# An antibody Fv against HxlR

The target is the HTH-type transcriptional activator HxlR from Cyanophyceae: MVRGEKDSDCPVESAVKVLSGKWKILILWELRETPKRFAELRRGVTGITEKMLIQQLKELEKDRIIHRKDFHEMPPKVEYSLTERGRKLKPVFDALWKWGREQIQESS

The starting heavy (HC) and light (LC) chains, each numbered sequentially: VH: QITLKESGPTLVKPTQTLTLTCTVSGFSLDESAINWIRQPPGKALEWLGVIRLDDDKFYNAAFMSRLTITKDNSKNQVVLTMNNMDPVDTATYYCAREDVEIDFAPFDYWGQGTLVTVSS VL: DIQMTQSPSSLSASVGDRVTITCKASQDIDDGLAWYQQKPGKAPKLLIYDATTRLTGVPDRFSGSGYGTDFTFTISSLQPEDIATYFCQQDGSGSYTFGQGTKLEIK

This is the structural model for those sequences.
């Protein structure tokens, strides 16, 4: 049976592009349960700079994985949340968490 | 590189209207908010108001009856209009950028400022 | 509006000294506070935001602490180039308001 495969058609590669870099999956982990404000995300993603978080959030929004809600208030109030598309990644987050937890326990 | 520059008259008579222009470069007014802040000689900074990327405008209540902030994205310009100037309005006027992706107000880039003197 | 009361209004210290400046907010602003440096004839420069976060490129000797209403800015070892006025700004509620400033001089 012949299959016409291309590197760009790999489903895993497509998923990795959405989650690329060390920050995006960590940001989505923070958003897994509730909407978060920028400062909450920055505190929850240890070591991320303000500039890097802004860049990552813009990319995740462009990919329609997160939604940015502007409340049009003074002082500014903005919340980030998973879209319906983004929530479909929750099983991926759970699998990474489980695998990671097992690796930590093995090394201890 | 990100720059802001204030331009306009440096001397205004009492009761006249002040018009200042902030010209920006290195970023889009579609992506950032522009604030106006002034500093009377030897005194604290005073926030005047902001215009955001979506044309939301907020003014300091102490000045809101006299202030108008507008922008022209095609010219990369934000304009402050302040009516009924008084000698107490003598100050250095700054425009400053605020990143709208975040819900706090670090003014990360400032213009050089322009001194406006209100005197007979 | 939230009022910011800054102290002291002026301070004289020697090179190498630890310098501490405080701001008190008239009501709880969580960590919504920034610290600025302004040298004579220049625009303000942002140093610290969210009470404790140092902007990239700001030297380690500058730090901030506090939460709620009481905030502290510290220069751990004063350098000659630190001559400036320092002031806080709240962004936790209402309009943006600034402390009156602390003029820092070298003995």
């Amino acid at each position: 049976m012949v299959r016409g495969e291309k590197d760009s058609d790999c489903p895993v590669e497509s998923a990795v592009k959405v989650l690329s870099g060390k920050w995006k999956i960590l940001i989505l982990w923070e958003l897994r349960e509730t909407p978060k404000r920028f400062a909450e995300l920055r505190r929850g993603v240890t070591g991320i700079t303000e500039k890097m978080l802004i860049q990552q959030l813009k990319e995740l929004e462009k990919d329609r994985i997160i939604h940015r809600k502007d409340f049009h208030e003074m002082p500014p109030k903005v919340e980030y949340s998973l879209t319906e598309r983004g929530r479909k990644l929750k099983p991926v987050f759970d699998a990474l968490w489980k695998w990671g937890r097992e690796q930590i326990q093995e090394s201890s | 590189q990100i720059t802001l520059k204030e331009s306009g008259p440096t001397l205004v008579k009492p009761t006249q209207t002040l018009t200042l222009t902030c010209t920006v470069s290195g970023f889009s007014l579609d992506e950032s908010a522009i604030n106006w802040i002034r500093q009377p000689p030897g005194k604290a900074l005073e926030w005047l108001g902001v215009i955001r990327l979506d044309d939301d405008k907020f003014y300091n209540a102490a000045f809101m009856s006299r202030l108008t902030i507008t922008k022209d994205n095609s010219k990369n310009q934000v304009v402050l209009t302040m009516n009924n100037m008084d000698p107490v309005d003598t100050a250095t006027y700054y425009c400053a950028r605020e990143d709208v992706e975040i819900d706090f107000a670090p003014f990360d880039y400032w213009g050089q400022g322009t001194l406006v003197t209100v005197s007979s | 509006d939230i009022q910011m009361t800054q102290s002291p209004s002026s301070l004289s210290a020697s090179v190498g000294d630890r310098v501490t400046i405080t701001c008190k907010a008239s009501q709880d602003i969580d960590d919504g506070l920034a610290w600025y440096q302004q040298k004579p004839g220049k625009a303000p420069k942002l140093l610290i935001y969210d009470a404790t976060t140092r902007l990239t490129g700001v030297p380690d000797r500058f730090s901030g602490s506090g939460y709620g209403t009481d905030f502290t800015f510290t220069i751990s070892s004063l350098q000659p180039e630190d001559i400036a006025t320092y002031f806080c700004q709240q962004d936790g509620s209402g309009s943006y308001t600034f402390g009156q400033g602390t003029k820092l001089e070298i003995k």

Every structure and binding effect described here is a computed prediction, not a measurement.

## CDR-H2 and the target loop

Q: The first step puts asparagine in place of HC Arg52, which hydrogen-bonds to the backbone of target Glu73 and rests against Pro76, and glutamate in place of LC Asp31, which has no stable contact. What's the binding verdict?

A: Unfavourable: weaker predicted binding, so the starting design remains the incumbent. No reliable pose emerges. Asparagine may be too short to reach that backbone, though either edit could be responsible.

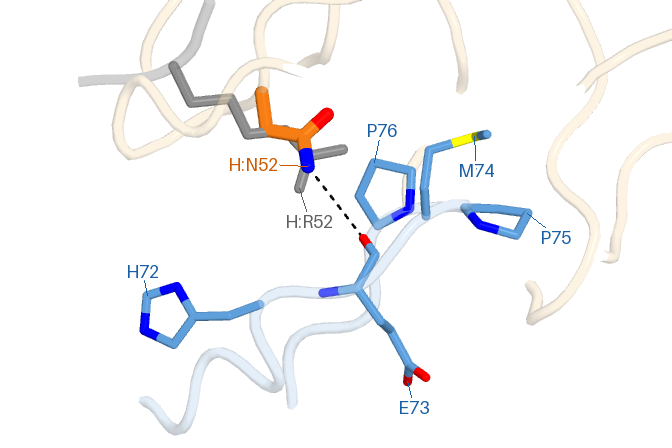
Asparagine in place of HC Arg52 near target Glu73 and Pro76, with the old side chain gray, the new orange and target residues blue. Here and below, any dashes link polar atoms that lie close in one sampled model; the description keeps to bonds found in a majority of the models.

Q: Does leucine in place of HC Arg52, with glycine in place of the non-contacting HC Ala105, favour or disfavour binding?

A: It is predicted to disfavour binding, and the pose is uncertain. Leucine's side chain cannot donate arginine's hydrogen bond to target Glu73, and glycine may loosen CDR-H3.

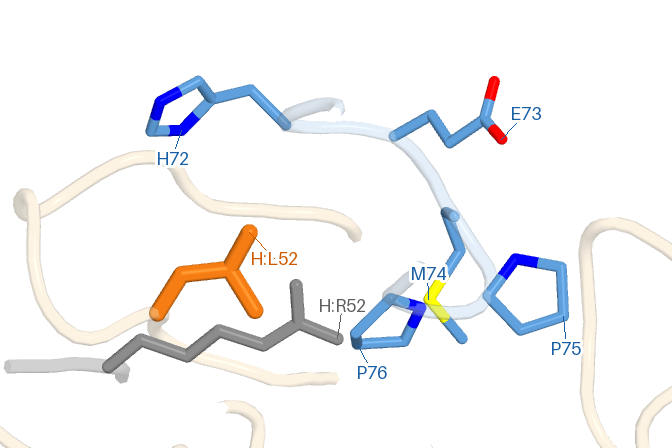
Leucine in place of HC Arg52, beside target His72 to Pro76.

Q: What is the effect of histidine in place of HC Arg52, plus aspartate in place of HC Glu98, which grazes target Pro76?

A: Predicted binding suffers, and the incumbent stays. The contacts are unresolved, but histidine plausibly lacks arginine's reach and dependable positive charge.

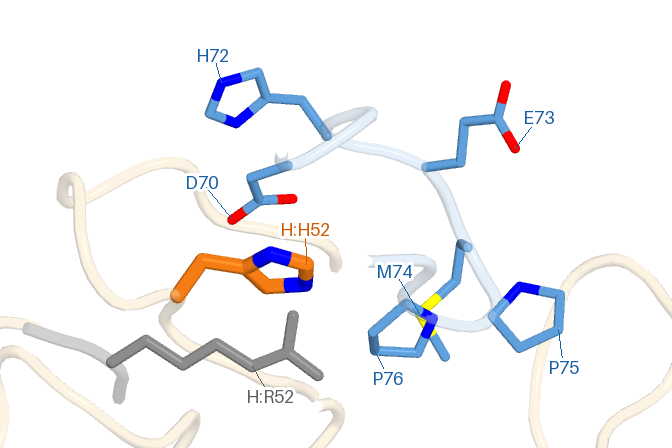
Histidine in place of HC Arg52, near target Asp70, Glu73 and Pro76.

## CDR-H3 and the loops around it

Q: This step puts histidine in place of HC Asp99, aspartate in place of HC Glu101, glutamate in place of HC Asp103 and arginine in place of LC Thr53. HC Glu101 salt-bridges target Arg68, packs against Ile54 and Lys58, and bonds through its backbone to Tyr80. HC Asp103 pairs with target Arg37, while HC Asp99 and LC Thr53 brush target Ile54 and Arg42 respectively. Is this an upgrade?

A: Yes, a predicted upgrade, and it becomes the incumbent. Both swapped acids keep their salt bridges, and HC His99 packs against target Ile54. LC Arg53 pairs with target Glu50, although it lies against the like-charged Arg42. Adding contacts while preserving the charge pairs probably helps, but no single edit can take the credit.

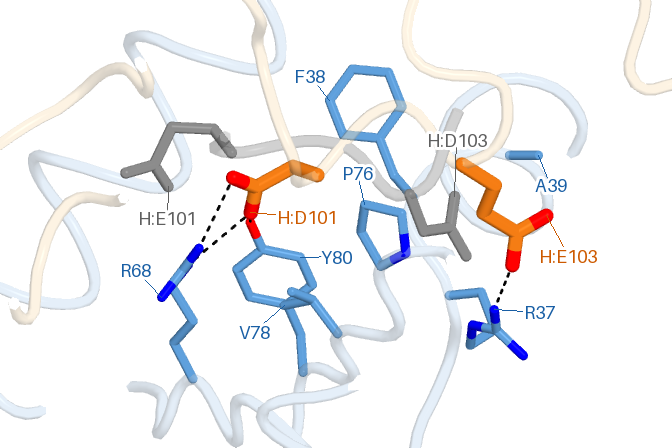
Glutamate in place of HC Asp103 and aspartate in place of HC Glu101, with target Arg37, Arg68 and Tyr80.

Q: Take histidine in place of HC Arg52, the partner of target Glu73, and aspartate in place of HC Glu103, the partner of target Arg37. Does this impair binding?

A: Yes, predicted binding is badly impaired, with no trustworthy pose. Aspartate formed the Arg37 salt bridge in the starting design, so suspicion falls mainly on losing the arginine.

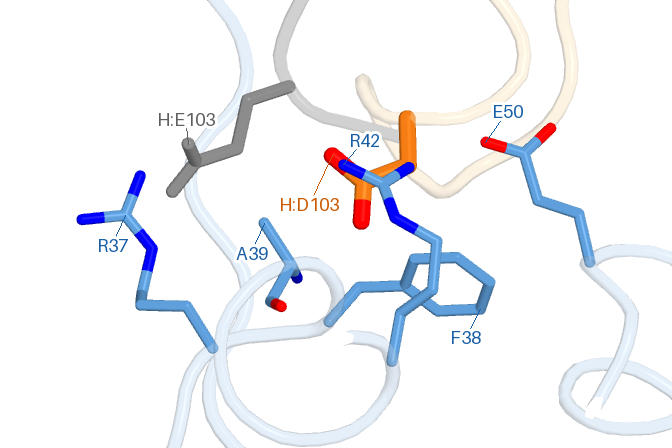
Aspartate in place of HC Glu103, overlaid on the incumbent's pose near target Arg37 and Ala39.

Q: Now leucine stands in place of HC Arg52, and lysine in place of LC Arg53, which contacts target Arg42 and Glu50. Is this variant worse than the incumbent?

A: Yes, it is predicted to bind far worse and cannot be placed reliably. Lysine retains the positive charge, so leucine's inability to bond to target Glu73 seems the likelier cause.

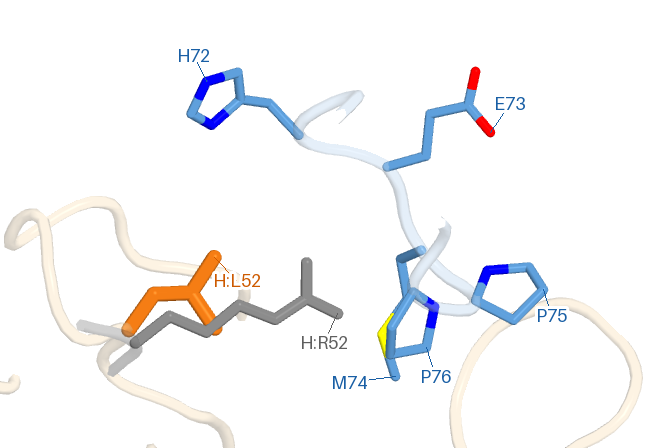
Leucine in place of HC Arg52, overlaid on the incumbent's pose beside target Glu73 and Pro76.

Q: HC Asp56 packs against and hydrogen-bonds to target His72, near the like-charged Asp70, while HC His99 leans on target Ile54. What's the verdict on glycine in place of Asp56 and aspartate in place of His99?

A: Unfavourable: weaker computed binding, without a dependable pose. Any relief of repulsion may be outweighed by losing the His72 bond and setting a charge beside hydrophobic Ile54.

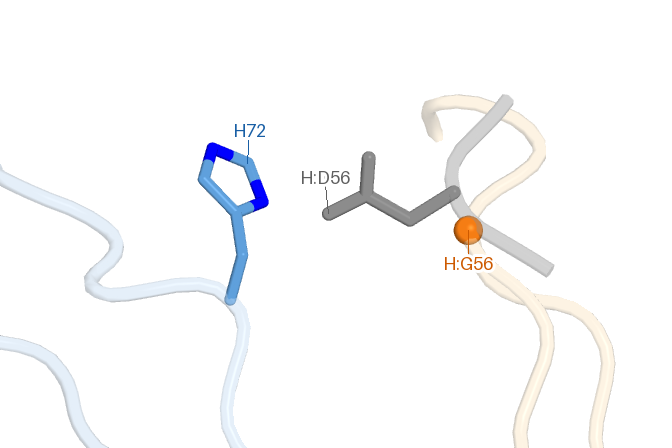
Glycine in place of HC Asp56, beside target His72.

Q: Consider tyrosine in place of HC Ser32, which makes no lasting contact, and isoleucine in place of LC Arg53, which meets target Arg42 and Glu50. Does the pair favour or disfavour binding?

A: It favours predicted binding, and both edits join the incumbent. HC Tyr32 grazes target Ile54, and LC Ile53 skims target Arg42, Arg43 and Glu50. Elsewhere, HC Asp101 gains packing against target Val78 and Tyr80, and LC Tyr49 gains a hydrogen bond to target Arg42. The benefit may therefore be indirect.

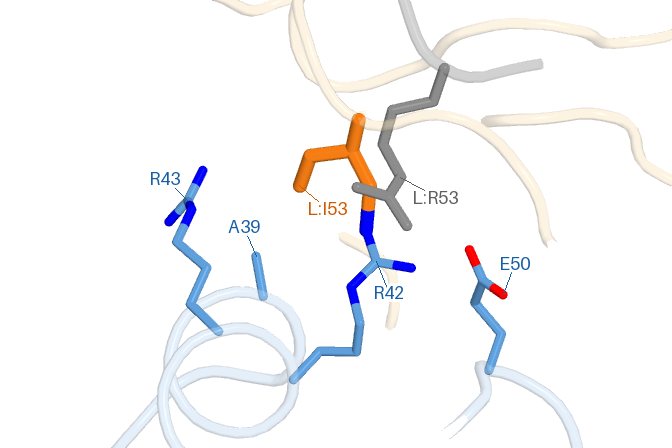
Isoleucine in place of LC Arg53, with target Arg42, Arg43 and Glu50.

Q: Next come isoleucine in place of HC Glu103, asparagine in place of LC Arg54, phenylalanine in place of LC Leu55 and methionine in place of LC Ser95. The glutamate salt-bridges target Arg37; the others lightly touch target Arg42, Glu50 and Met74 respectively. What is the effect?

A: Predicted binding suffers greatly. HC Ile103 packs against target Arg37 and Pro76 but cannot pair charges. LC Asn54 and Phe55 make no stable contact, and LC Met95 only brushes target Met74. The lost salt bridge is a likely cost, despite a new one between LC Asp31 and target Arg43.

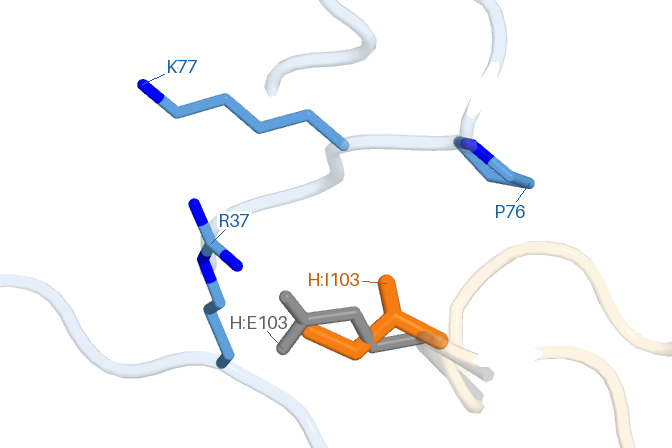
Isoleucine in place of HC Glu103, with target Arg37, Pro76 and Lys77.

## Around target Met74 and Pro76

Q: HC Arg52 holds target Glu73 and Pro76, and HC Phe58 lies against target Glu73 and Met74. Is leucine in place of Arg52, with tyrosine in place of Phe58, an upgrade?

A: No, it's a large predicted downgrade. HC Leu52 scarcely reaches Pro76, and HC Tyr58 keeps only Met74, which HC Val50 now also touches. HC Asp56 loses its bond to target His72, and HC Glu31 its packing against target Lys58. Hydrophobic contact apparently cannot replace the hydrogen bonds to this loop.

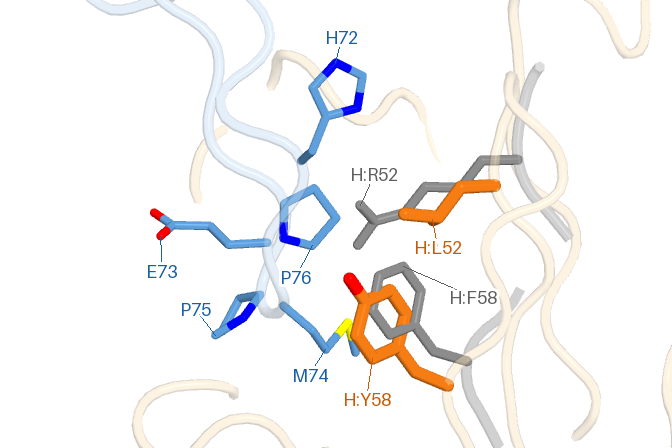
Tyrosine in place of HC Phe58 and leucine in place of HC Arg52, along target His72 to Pro76.

Q: This step puts tyrosine in place of HC Glu98, phenylalanine in place of both HC Val100 and HC Ile102, and tryptophan in place of LC Asp50. The valine rests on target Pro76 and the isoleucine on Phe38; the glutamate grazes target Pro76, and the aspartate Ala39 and Arg43. Does this impair binding?

A: Yes, severely in the prediction, and no clear pose results. Four larger aromatic side chains may simply overcrowd the interface.

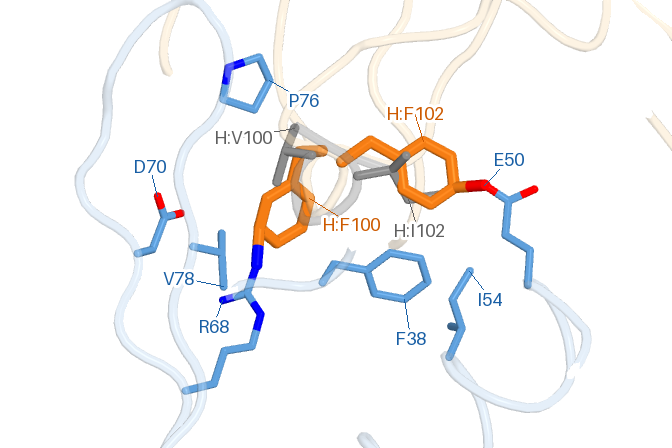
Phenylalanine in place of HC Val100 and HC Ile102, near target Phe38, Ile54 and Pro76.

Q: HC Tyr32 and HC Glu98 just reach target Ile54 and Pro76 respectively. Is a variant with proline in place of Tyr32 and tyrosine in place of Glu98 worse than the incumbent?

A: Yes, its predicted binding is much worse, and its pose is unsettled. Such light contacts do not explain the loss, though proline could distort CDR-H1.

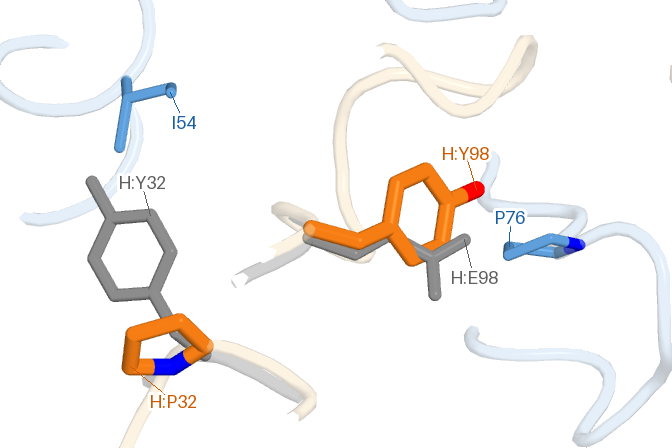
Tyrosine in place of HC Glu98 and proline in place of HC Tyr32, with target Ile54 and Pro76.

Q: What's the verdict on phenylalanine in place of HC Arg52, at target Glu73 and Pro76, plus arginine in place of LC Ile53, which skims target Arg42, Arg43 and Glu50?

A: Unfavourable: far weaker predicted binding, with contacts undetermined. An earlier incumbent carried LC Arg53, which points towards phenylalanine, a ring with no hydrogen-bond donor.

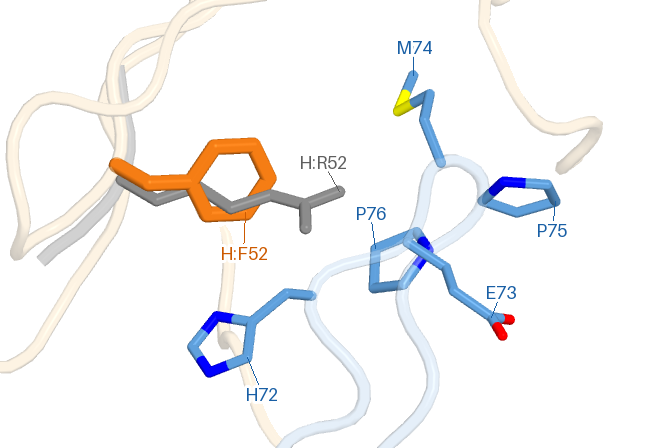
Phenylalanine in place of HC Arg52, overlaid on the incumbent's pose near target Glu73 and Pro76.

## The target's arginines and the LC edge

Q: HC Asp101 salt-bridges target Arg68, hydrogen-bonds to Tyr80 and nestles among Phe38, Val78 and Tyr80. Leucine takes its place, with serine in place of HC Arg52, leucine in place of the lightly engaged LC Ile53, and arginine in place of LC Gly92, which grazes target Pro75. Does this favour or disfavour binding?

A: It strongly disfavours modelled binding, leaving no credible pose. Removing the partners of both target Arg68 and Glu73 is a plausible cause.

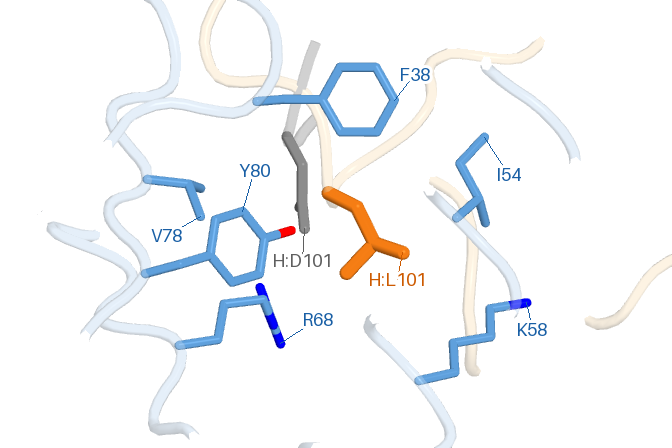
Leucine in place of HC Asp101, with target Arg68, Val78 and Tyr80.

Q: LC Asp31 brushes target Arg43, and LC Ile53 skims target Arg42, Arg43 and Glu50. What is the effect of tyrosine in place of Asp31 and arginine in place of Ile53?

A: Predicted binding improves, and this becomes the incumbent. LC Tyr31 has no stable contact, while LC Arg53 packs against target Arg42 despite their like charges, and LC Tyr49 loses its bond there. HC Ile102 gains packing against target Glu50 and Ile54, and HC Glu103 against target Ala39. The edited residues' own contacts explain little; CDR-H3 may be seated better.

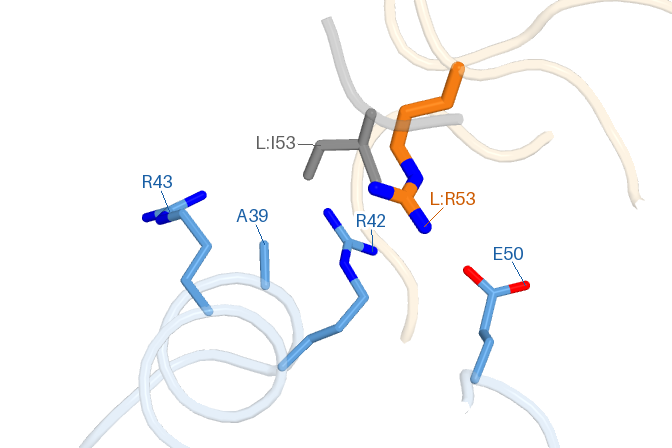
Arginine in place of LC Ile53, with target Arg42, Arg43 and Glu50.

Q: Is tryptophan in place of HC Asp101, the partner of target Arg68, Val78 and Tyr80, an upgrade when combined with tyrosine in place of LC Arg53, which leans on target Arg42?

A: No, it's a steep predicted downgrade. HC Trp101 spreads over target Ile54, Leu57, Lys58, Glu61, Arg68 and Tyr80, bonding to the last through its backbone, and LC Tyr53 still meets Arg42. But the salt bridge is gone and neighbours shift, with HC Val100 losing its packing against target Pro76. Charge pairing seems to matter more here than broad contact.

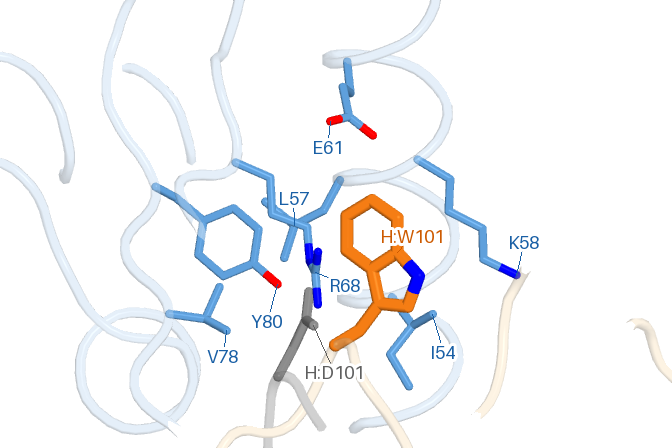
Tryptophan in place of HC Asp101, among target Ile54, Lys58, Arg68 and Tyr80.

Q: Take isoleucine in place of HC Arg52, glutamine in place of HC Glu103, tyrosine in place of LC Gly94 and phenylalanine in place of LC Tyr96. The old HC residues engage target Glu73 and Pro76, and Arg37 and Ala39, respectively. LC Tyr96 rests on target Met74, and LC Gly94 grazes it and Pro75. Does this impair binding?

A: Yes, predicted binding is greatly impaired, and the pose is unreliable. Neutral glutamine cannot form a salt bridge, which probably compounds the loss of HC Arg52.

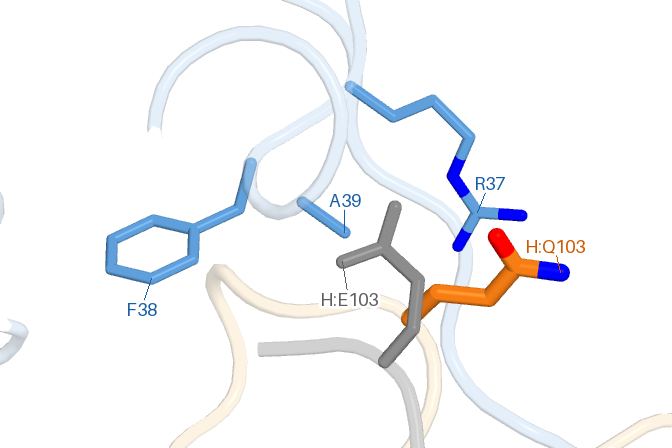
Glutamine in place of HC Glu103, overlaid on the incumbent's pose beside target Arg37, Phe38 and Ala39.

## The whole interface

The best design overall carries HC Tyr32, His99, Asp101 and Glu103 with LC Tyr31 and Arg53: VH: QITLKESGPTLVKPTQTLTLTCTVSGFSLDEYAINWIRQPPGKALEWLGVIRLDDDKFYNAAFMSRLTITKDNSKNQVVLTMNNMDPVDTATYYCAREHVDIEFAPFDYWGQGTLVTVSS VL: DIQMTQSPSSLSASVGDRVTITCKASQDIDYGLAWYQQKPGKAPKLLIYDATRRLTGVPDRFSGSGYGTDFTFTISSLQPEDIATYFCQQDGSGSYTFGQGTKLEIK

It is predicted to bind far better than the start, and its interface is modelled with moderate confidence.

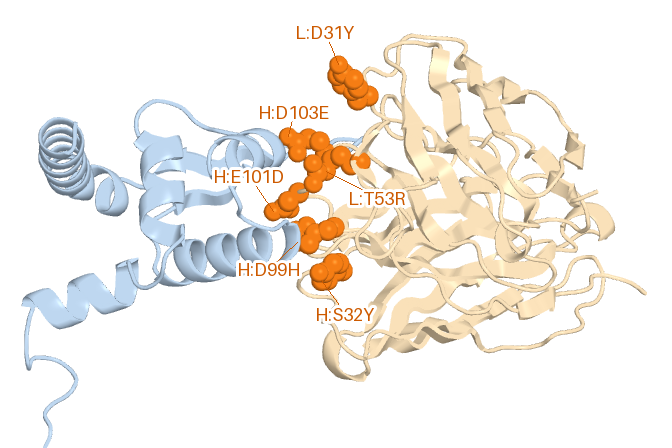
The final complex, with the target pale blue, the binder pale orange and side chains that differ from the start as orange spheres.

What does HxlR want from a binder? Since edits always come in groups, the answer is an inference. The predictions favour acids at HC positions 101 and 103, facing target Arg68 and Arg37, with moderately sized HC His99, Val100 and Ile102 covering target Ile54, Pro76 and Phe38.

At the target loop, they favour hydrogen bonds from HC Arg52 to the Glu73 backbone and from HC Asp56 to His72, with aromatic HC Trp47, HC Phe58 and LC Tyr96 around Met74. LC Tyr49 bonds to target Glu50, while LC position 53 is more permissive: both arginine and isoleucine appear in improved designs.

The predictions argue against replacing HC Arg52, since every variant lacking it fares worse. They also discourage neutralising HC position 101 or 103, or crowding CDR-H3 with large aromatics, even where those add contact.